# A nanobody at the surface of a DUF5615 protein

A leucine ends the chain of the target, a DUF5615 domain-containing protein from the Terrabacteria group. It shares the site studied here with a short strand, two helical stretches and a loop bearing phenylalanine and glutamate.

Target: MPIQYLFDENVDPAYVNQIRRRNPDLVVLAVGELTAPSKGTLDPEILIWCEIHNFILVTNNRRSMPVHLTEHLEQNGHVPGIFILNSKLSIGQNIELLLLIYEASFDNEYQDIIYNLPVL

Starting nanobody: EVQLVESGGGLVQPGGSLRLSCAASGFDTFDYYMSWVRQAPGKGLEWIGRIYKDGETKYNPSLQSLVTISRDNSKNTLYLQMNSLRAEDTATYYCARLEVTYLFAEEYWGQGTTVTVSS

Computed backbone of the complex, before any changes:
């Protein structure tokens, strides 16, 4: 399955808008959109949704996400991955990395992993 | 402590070949997934290929016939061989290391080496 990204409700809307312009084949959703989890959905429920629909969660939330992932795994859950945006990079730089990862086609490489986007 | 230093870039004529090096220190390259990535001036990042711990390589399909990634464990150095170079191969070339632990993955990039393909 190709990589798909779900953006947390606190991530700038420019991410979804710019990625859709740059690569229409890359499926991206934001929390709150019609086919995505509703705004206010708690992180454990977001992880369940991402597992069912095969989305990598993209978020700024590096503090509590390790606990949520650990609890999800303990309940025999899995996720395609969780990407942490790099606050030291511009929106454009983070988008370049997300597009690069999509093009690299490394299926399941990020399963059950929190990946911190690198400094360029 | 972890360092990746790319070298071997420079000016090369179209149709030429070039081998880039990535000298690693602070870790052994055979313990990690290693990649080459490039960025042409004013363009986005483009993945070239990855070498896995077991020596298997995977390449960007558009570049597969033009590039070869190899590793010399005795020198702790990763190589990118490029053939039949064209103007569009002008870019800064980076090597990168992907580290994966129980819950986390982190990637480290070098500073890059610049290749200019021009007559």
């Amino acid at each position: 399955m190709p990589i798909q990204y779900l953006f947390d409700e606190n991530v700038d809307p420019a991410y979804v808008n710019q990625i859709r312009r740059r690569n229409p084949d890359l499926v991206v959703l934001a929390v709150g959109e019609l086919t995505a989890p509703s705004k206010g959905t708690l992180d454990p429920e977001i992880l369940i949704w991402c597992e069912i629909h095969n989305f990598i969660l993209v978020t700024n939330n590096r503090r509590s996400m390790p606990v949520h992932l650990t609890e999800h795994l303990e309940q025999n859950g899995h996720v395609p991955g969780i990407f942490i945006l790099n606050s030291k990079l511009s929106i454009g730089q983070n988008i370049e990395l997300l597009l690069l990862i999509y093009e690299a086609s490394f299926d399941n490489e990020y399963q059950d992993i929190i990946y911190n986007l690198p400094v360029l | 402590e972890v360092q990746l230093v790319e070298s071997g870039g420079g000016l090369v004529q179209p149709g030429g070949s070039l081998r880039l090096s990535c000298a690693a220190s602070g870790f052994d390259t055979f313990d990690y997934y290693m990649s080459w990535v490039r960025q042409a001036p004013g363009k986005g990042l483009e993945w070239i290929g990855r070498i896995y711990k077991d020596g298997e390589t995977k390449y960007n399909p558009s570049l597969q016939s033009l590039v070869t990634i190899s590793r010399d464990n005795s020198k702790n150095t990763l190589y990118l061989q490029m053939n039949s170079l064209r103007a569009e191969d002008t870019a800064t070339y980076y090597c990168a290391r992907l580290e994966v632990t129980y819950l986390f993955a982190e990637e480290y990039w070098g500073q890059g080496t610049t290749v200019t393909v021009s007559s």

In the starting complex, binder L103 and A105 in CDR3 pair backbone to backbone with the target strand around I114. Binder R50 and Y52 in CDR2 rest against target F106, while the framework covers target L100. Each mutant is made from the incumbent, the best design so far, and compared with it. All structures and binding effects are computed rather than measured, and may be mistaken.

## 1. Y33R/E106N/E107D

Binder Y33 in CDR1 grazes target E109. In CDR3, E106 hydrogen-bonds to target N116, and E107 hydrogen-bonds to target Y115 and touches P118. For these mutations, the model expects binding to rise, and the mutant becomes the incumbent.

R33 forms a salt bridge with target E109 and a hydrogen bond to the backbone of the terminal leucine, L120. N106 keeps the bond to target N116. The pose shifts: binder L45 leaves target E96, and binder S35, V37, W47 and D107 gather around L120. Charge pairing and burial of the leucine plausibly help, though no mutation can be credited alone.

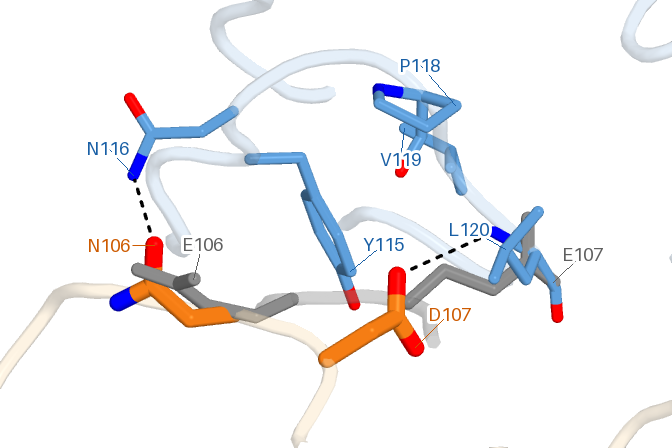
E107D and E106N near target Y115, N116 and L120, with old side chains gray, new ones orange and target residues blue. The close-ups each come from a single predicted structure, whose polar contacts are dashed; a bond that most other predictions lack is treated as absent in the text.

## 2. R33K/Y52N/N106T

Binder R33 links target E109 and L120, Y52 contacts target F106 and E109, and N106 bonds to target N116. Set against the incumbent, this mutant is predicted to be a far weaker binder.

K33 keeps the salt bridge but not the backbone bond, N52 loses target E109, and T106 has no lasting partner. The shifted pose sheds packing around target L120, suggesting that preserving the charge is not enough.

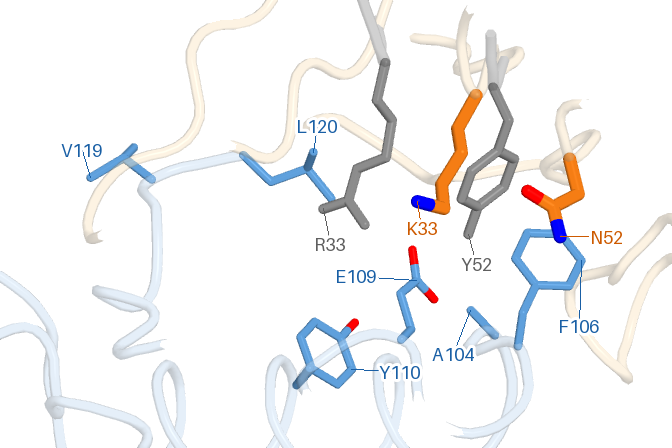
R33K and Y52N beside target F106, E109 and L120.

## 3. S35L

Binder S35 in CDR1 lies against target L120. As long as S35L is included, the binder is expected to underperform the incumbent badly.

L35 only brushes target L120, and binder V37, W47 and D107 lose hold of it. The larger side chain probably crowds the space that the target's leucine occupies.

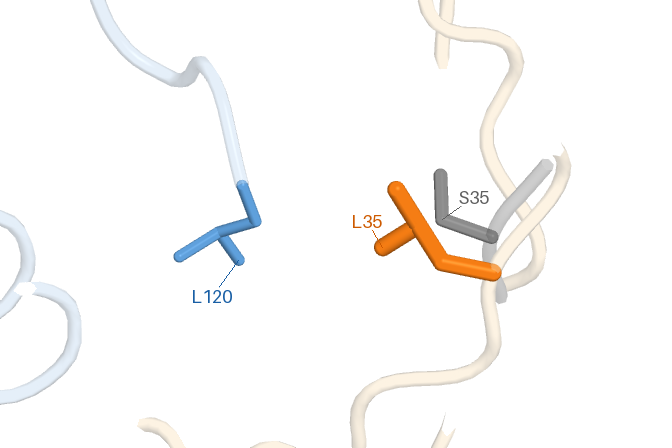
S35L beside target L120.

## 4. S35F

The same serine next to target L120 becomes aromatic. In this mutant, the modelled bond with the target is much weaker than in the incumbent.

F35 finds no stable contact, and binder D107 leaves target L120. Room seems to matter more here than hydrophobicity.

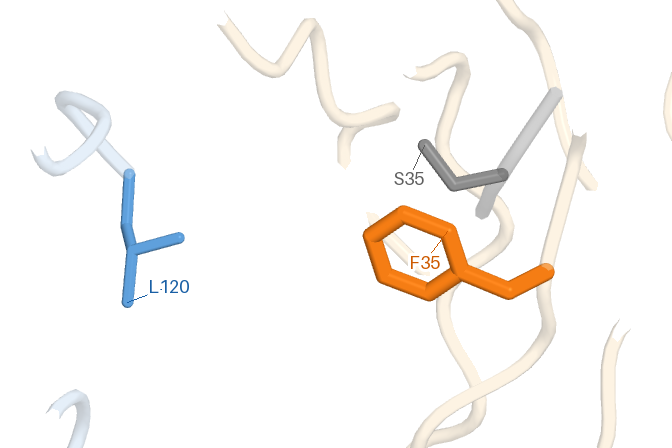
S35F with target L120.

## 5. S35M/K58R/A96F

Binder S35 touches target L120, which A96 in CDR3 just reaches. K58 in CDR2 lies along target A104, S105 and F106. For this combination, the model expects binding to fall steeply.

M35 and F96 only skim target L120, binder V37, W47 and R50 lose their packing against it, and R58 retains only target F106. Crowding at position 35 is again plausible, though not isolated.

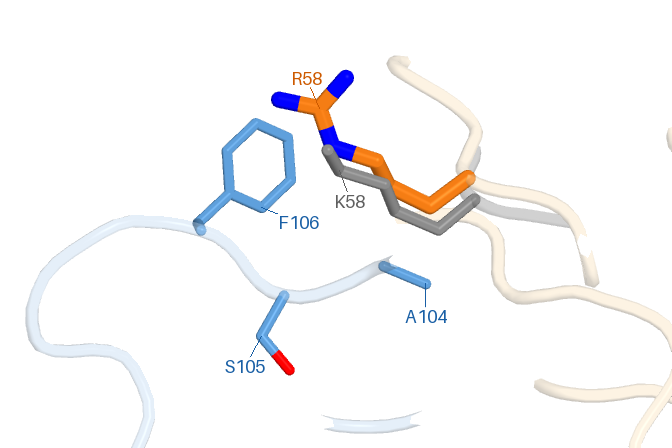
K58R along target A104, S105 and F106.

## 6. Y52R/N106Y/D107I

Binder Y52 and N106 hydrogen-bond to target E109 and N116 respectively, and D107 touches target L120. Against the incumbent, the mutant is a far weaker binder in the prediction.

No reliable pose emerges, so contacts cannot explain the loss.

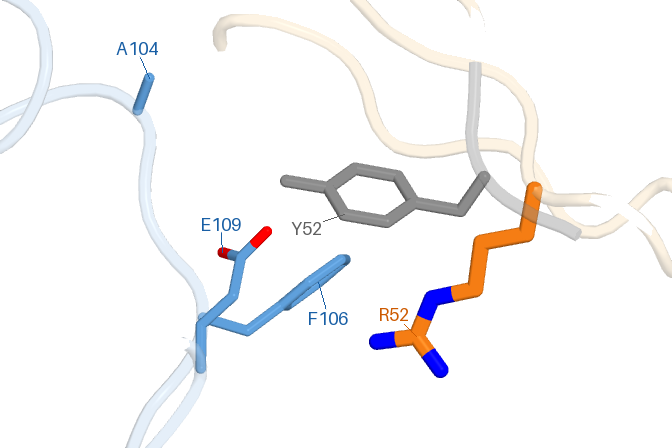
Y52R near target A104, F106 and E109.

## 7. S35N/L103K/D107M

Binder S35 and D107 flank target L120, while L103 rests on the target helix at L69 and T70. With these mutations included, the binder is expected to trail the incumbent by far.

Its placement is uncertain. A charge facing target L69 could be costly, as could enlarging position 35, but both ideas are conjecture.

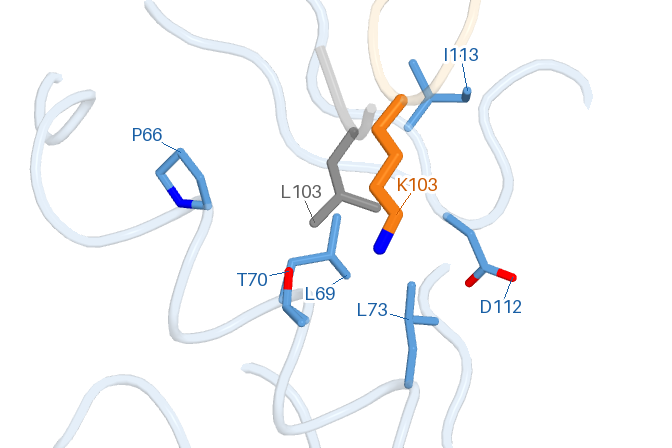
L103K near target L69, T70 and L73.

## 8. Y52K/K58W/A105M

Binder Y52 and K58 hold the target's F106 loop, and A105 sits against target Y115. In this mutant, the computed association is far weaker than in the incumbent.

M105 keeps its backbone pairing and adds target Y110 and I113, but K52 and W58 retain only target F106. The pose shifts and packing around target L120 loosens, apparently outweighing the methionine's added reach.

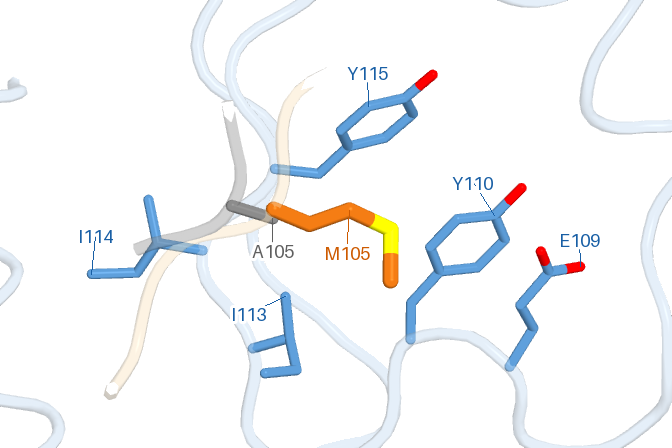
A105M among target Y110, I113 and Y115.

## 9. Y102N

Binder Y102 in CDR3 hydrogen-bonds to target T70. For Y102N, the model expects binding to drop sharply.

N102 makes no persistent contact, and in the shifted pose binder S35, V37 and W47 leave target L120. Asparagine is probably too short to preserve a link to the helix that helps orient the nanobody.

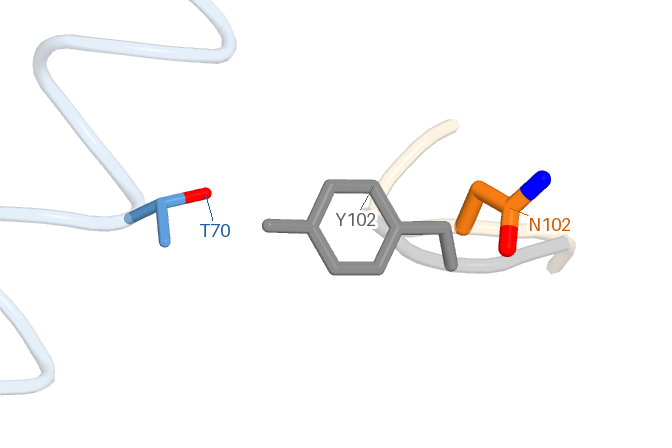
Y102N beside target T70.

## 10. V100K

Binder V100 in CDR3 lightly touches target I113. Set against the incumbent, V100K is predicted to be a weaker binder, though the loss is milder than the preceding ones.

K100 reaches target Y115 and binder S35 gains a bond to the target L120 backbone, but binder R50 and L103 lose packing with target L120 and T70 respectively. Lysine may suit this nonpolar strand surface poorly.

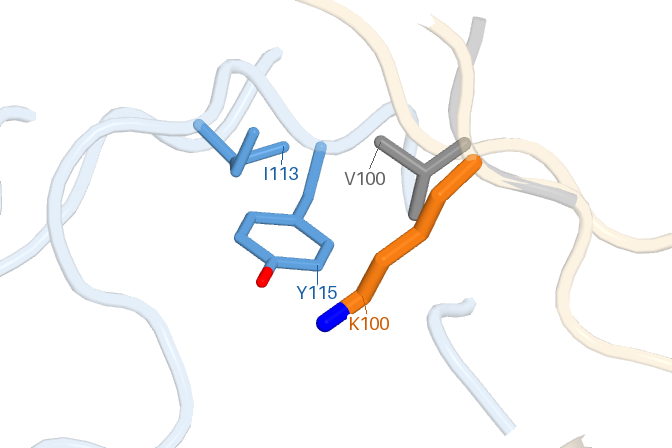
V100K near target I113 and Y115.

## 11. Y52L/L103V/D107M

Binder Y52 meets target F106 and E109, L103 meets the target helix and strand, and D107 meets target L120. While it carries these mutations, the binder is expected to fall far behind the incumbent.

The model settles on no dependable arrangement. Removing the tyrosine hydroxyl and shortening the leucine may contribute, but the cause is unresolved.

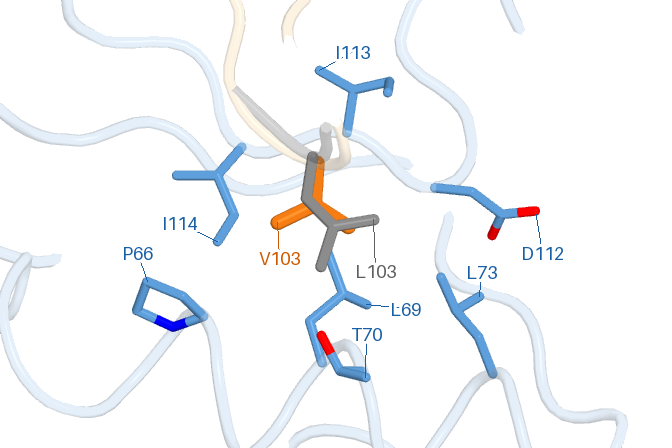
L103V near target L69, T70 and I114.

## 12. R33W/Y52V/Y102F

Binder R33 and Y52 make polar contacts with target E109, as Y102 does with target T70. Here the predicted bond with the target is much weaker than in the incumbent.

There is no trustworthy structure to inspect, although each mutation removes a charged or hydroxyl group that probably supports those contacts.

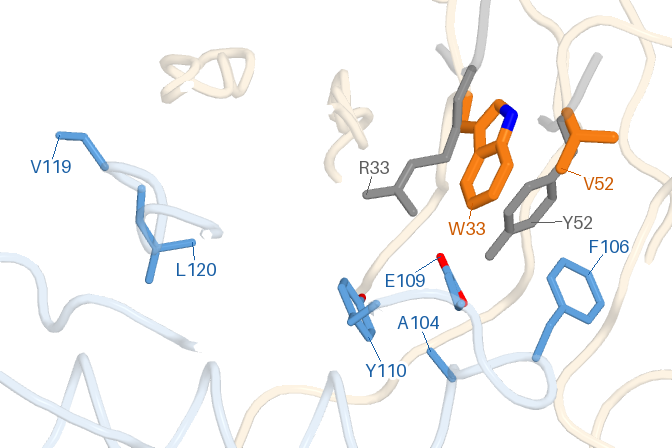
R33W and Y52V near target F106, E109 and L120.

## 13. K58N/L98T/F104E

Binder K58 lines the target's F106 loop. In CDR3, L98 grazes target Y115, and F104 lies against target P66 and I114. For this set, the model expects a large fall in binding.

N58 and T98 disengage, and E104 keeps only target I114. The framework slips from target L120 back toward E96 and L100. A carboxylate on a nonpolar patch is one likely cost.

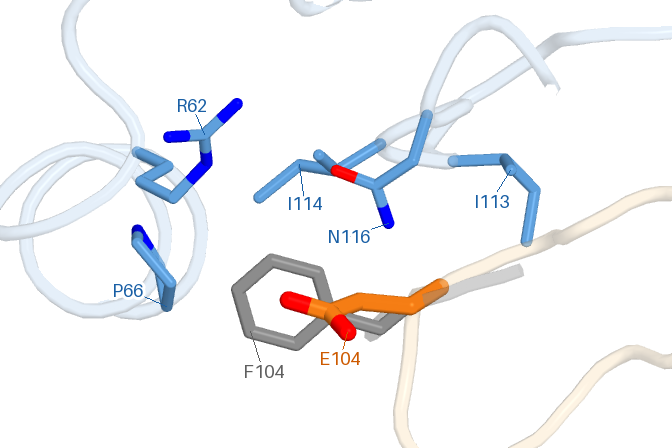
F104E near target P66 and I114.

## 14. R33V/L103M/D107N

Binder R33 pairs with target E109, L103 touches target L69 and T70, and D107 touches target L120. Compared with the incumbent, this mutant is computed to be a much weaker binder.

M103 adds packing with target P66 and I114, and N107 bonds to the target L120 backbone. However, V33 loses the arginine's contacts, and binder R50 loses its bond to target A104. Removing R33 may dominate, though that mutation is not tested alone.

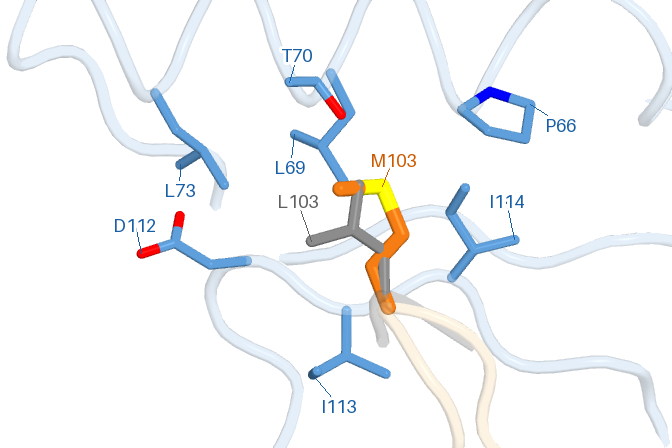
L103M among target P66, L69, T70 and I114.

## 15. K58V/Y102S/L103V

Binder K58 contacts the target's F106 loop, while Y102 and L103 engage the target helix around T70. As long as these mutations are present, the binder is predicted to lag far behind the incumbent.

The pose is too uncertain to explain why, but shorter side chains may fail to reach either surface.

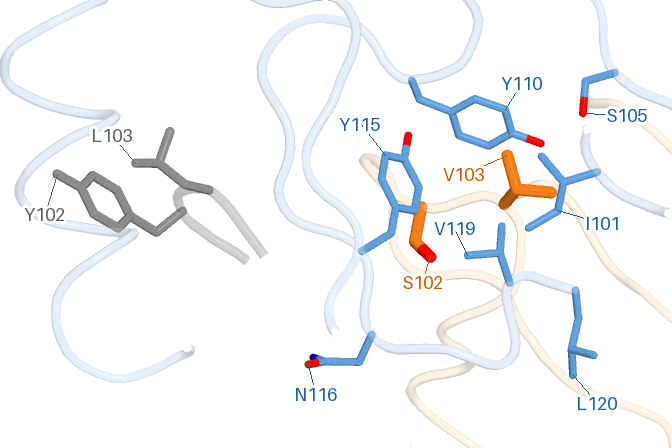
L103V and Y102S laid onto the incumbent's pose, with target residues including Y110, Y115 and N116.

## 16. F104I

Binder F104 rests on target P66 and I114. In the F104I mutant, the modelled bond with the target is stronger than in the incumbent, and the mutation is kept.

I104 retains both partners. Binder L103 gains target L73, V100 settles against target I113, and R50 forms a salt bridge with target E109, while binder A105 and N106 lose their hydrogen bonds to target N116. A smaller side chain that remains nonpolar may let CDR3 seat more closely.

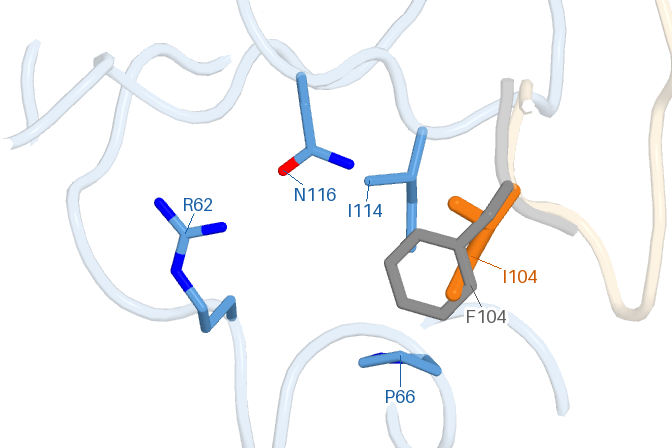
F104I near target P66, I114 and N116.

## What the target asks of a binder

The best design overall is Y33R/F104I/E106N/E107D, predicted to bind far better than the starting nanobody, with a confidently modelled interface.

Final nanobody: EVQLVESGGGLVQPGGSLRLSCAASGFDTFDYRMSWVRQAPGKGLEWIGRIYKDGETKYNPSLQSLVTISRDNSKNTLYLQMNSLRAEDTATYYCARLEVTYLIANDYWGQGTTVTVSS

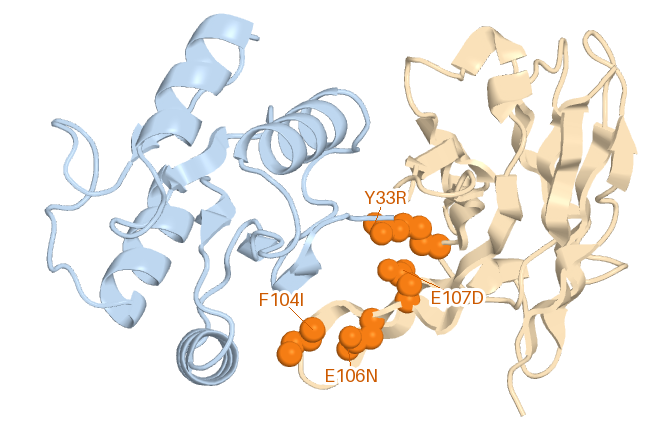
The final complex, with the target pale blue, the binder pale orange and side chains that differ from the start as orange spheres.

The predictions favor enclosing target L120 with binder V37, W47, R50, D107 and W109, with a small serine at position 35. At the target's F106 and E109, they favor binder arginines at 33 and 50 for charge pairing, tyrosine at 52 for packing and hydrogen bonding, and lysine at 58 along the loop. In CDR3, they favor backbone pairing with target I114, a tyrosine at 102, and aliphatic side chains at 100, 103 and 104. Single mutations support the preferences at binder positions 35, 100, 102 and 104, while the rest are inferred from contacts and combined mutations.

The predictions disfavor bulk at binder position 35, charge against the target's nonpolar helix and strand surfaces, and stripping away the polar partners of target E109 and T70. They also disfavor gaining local contacts at the cost of the enclosure around the target's terminal leucine.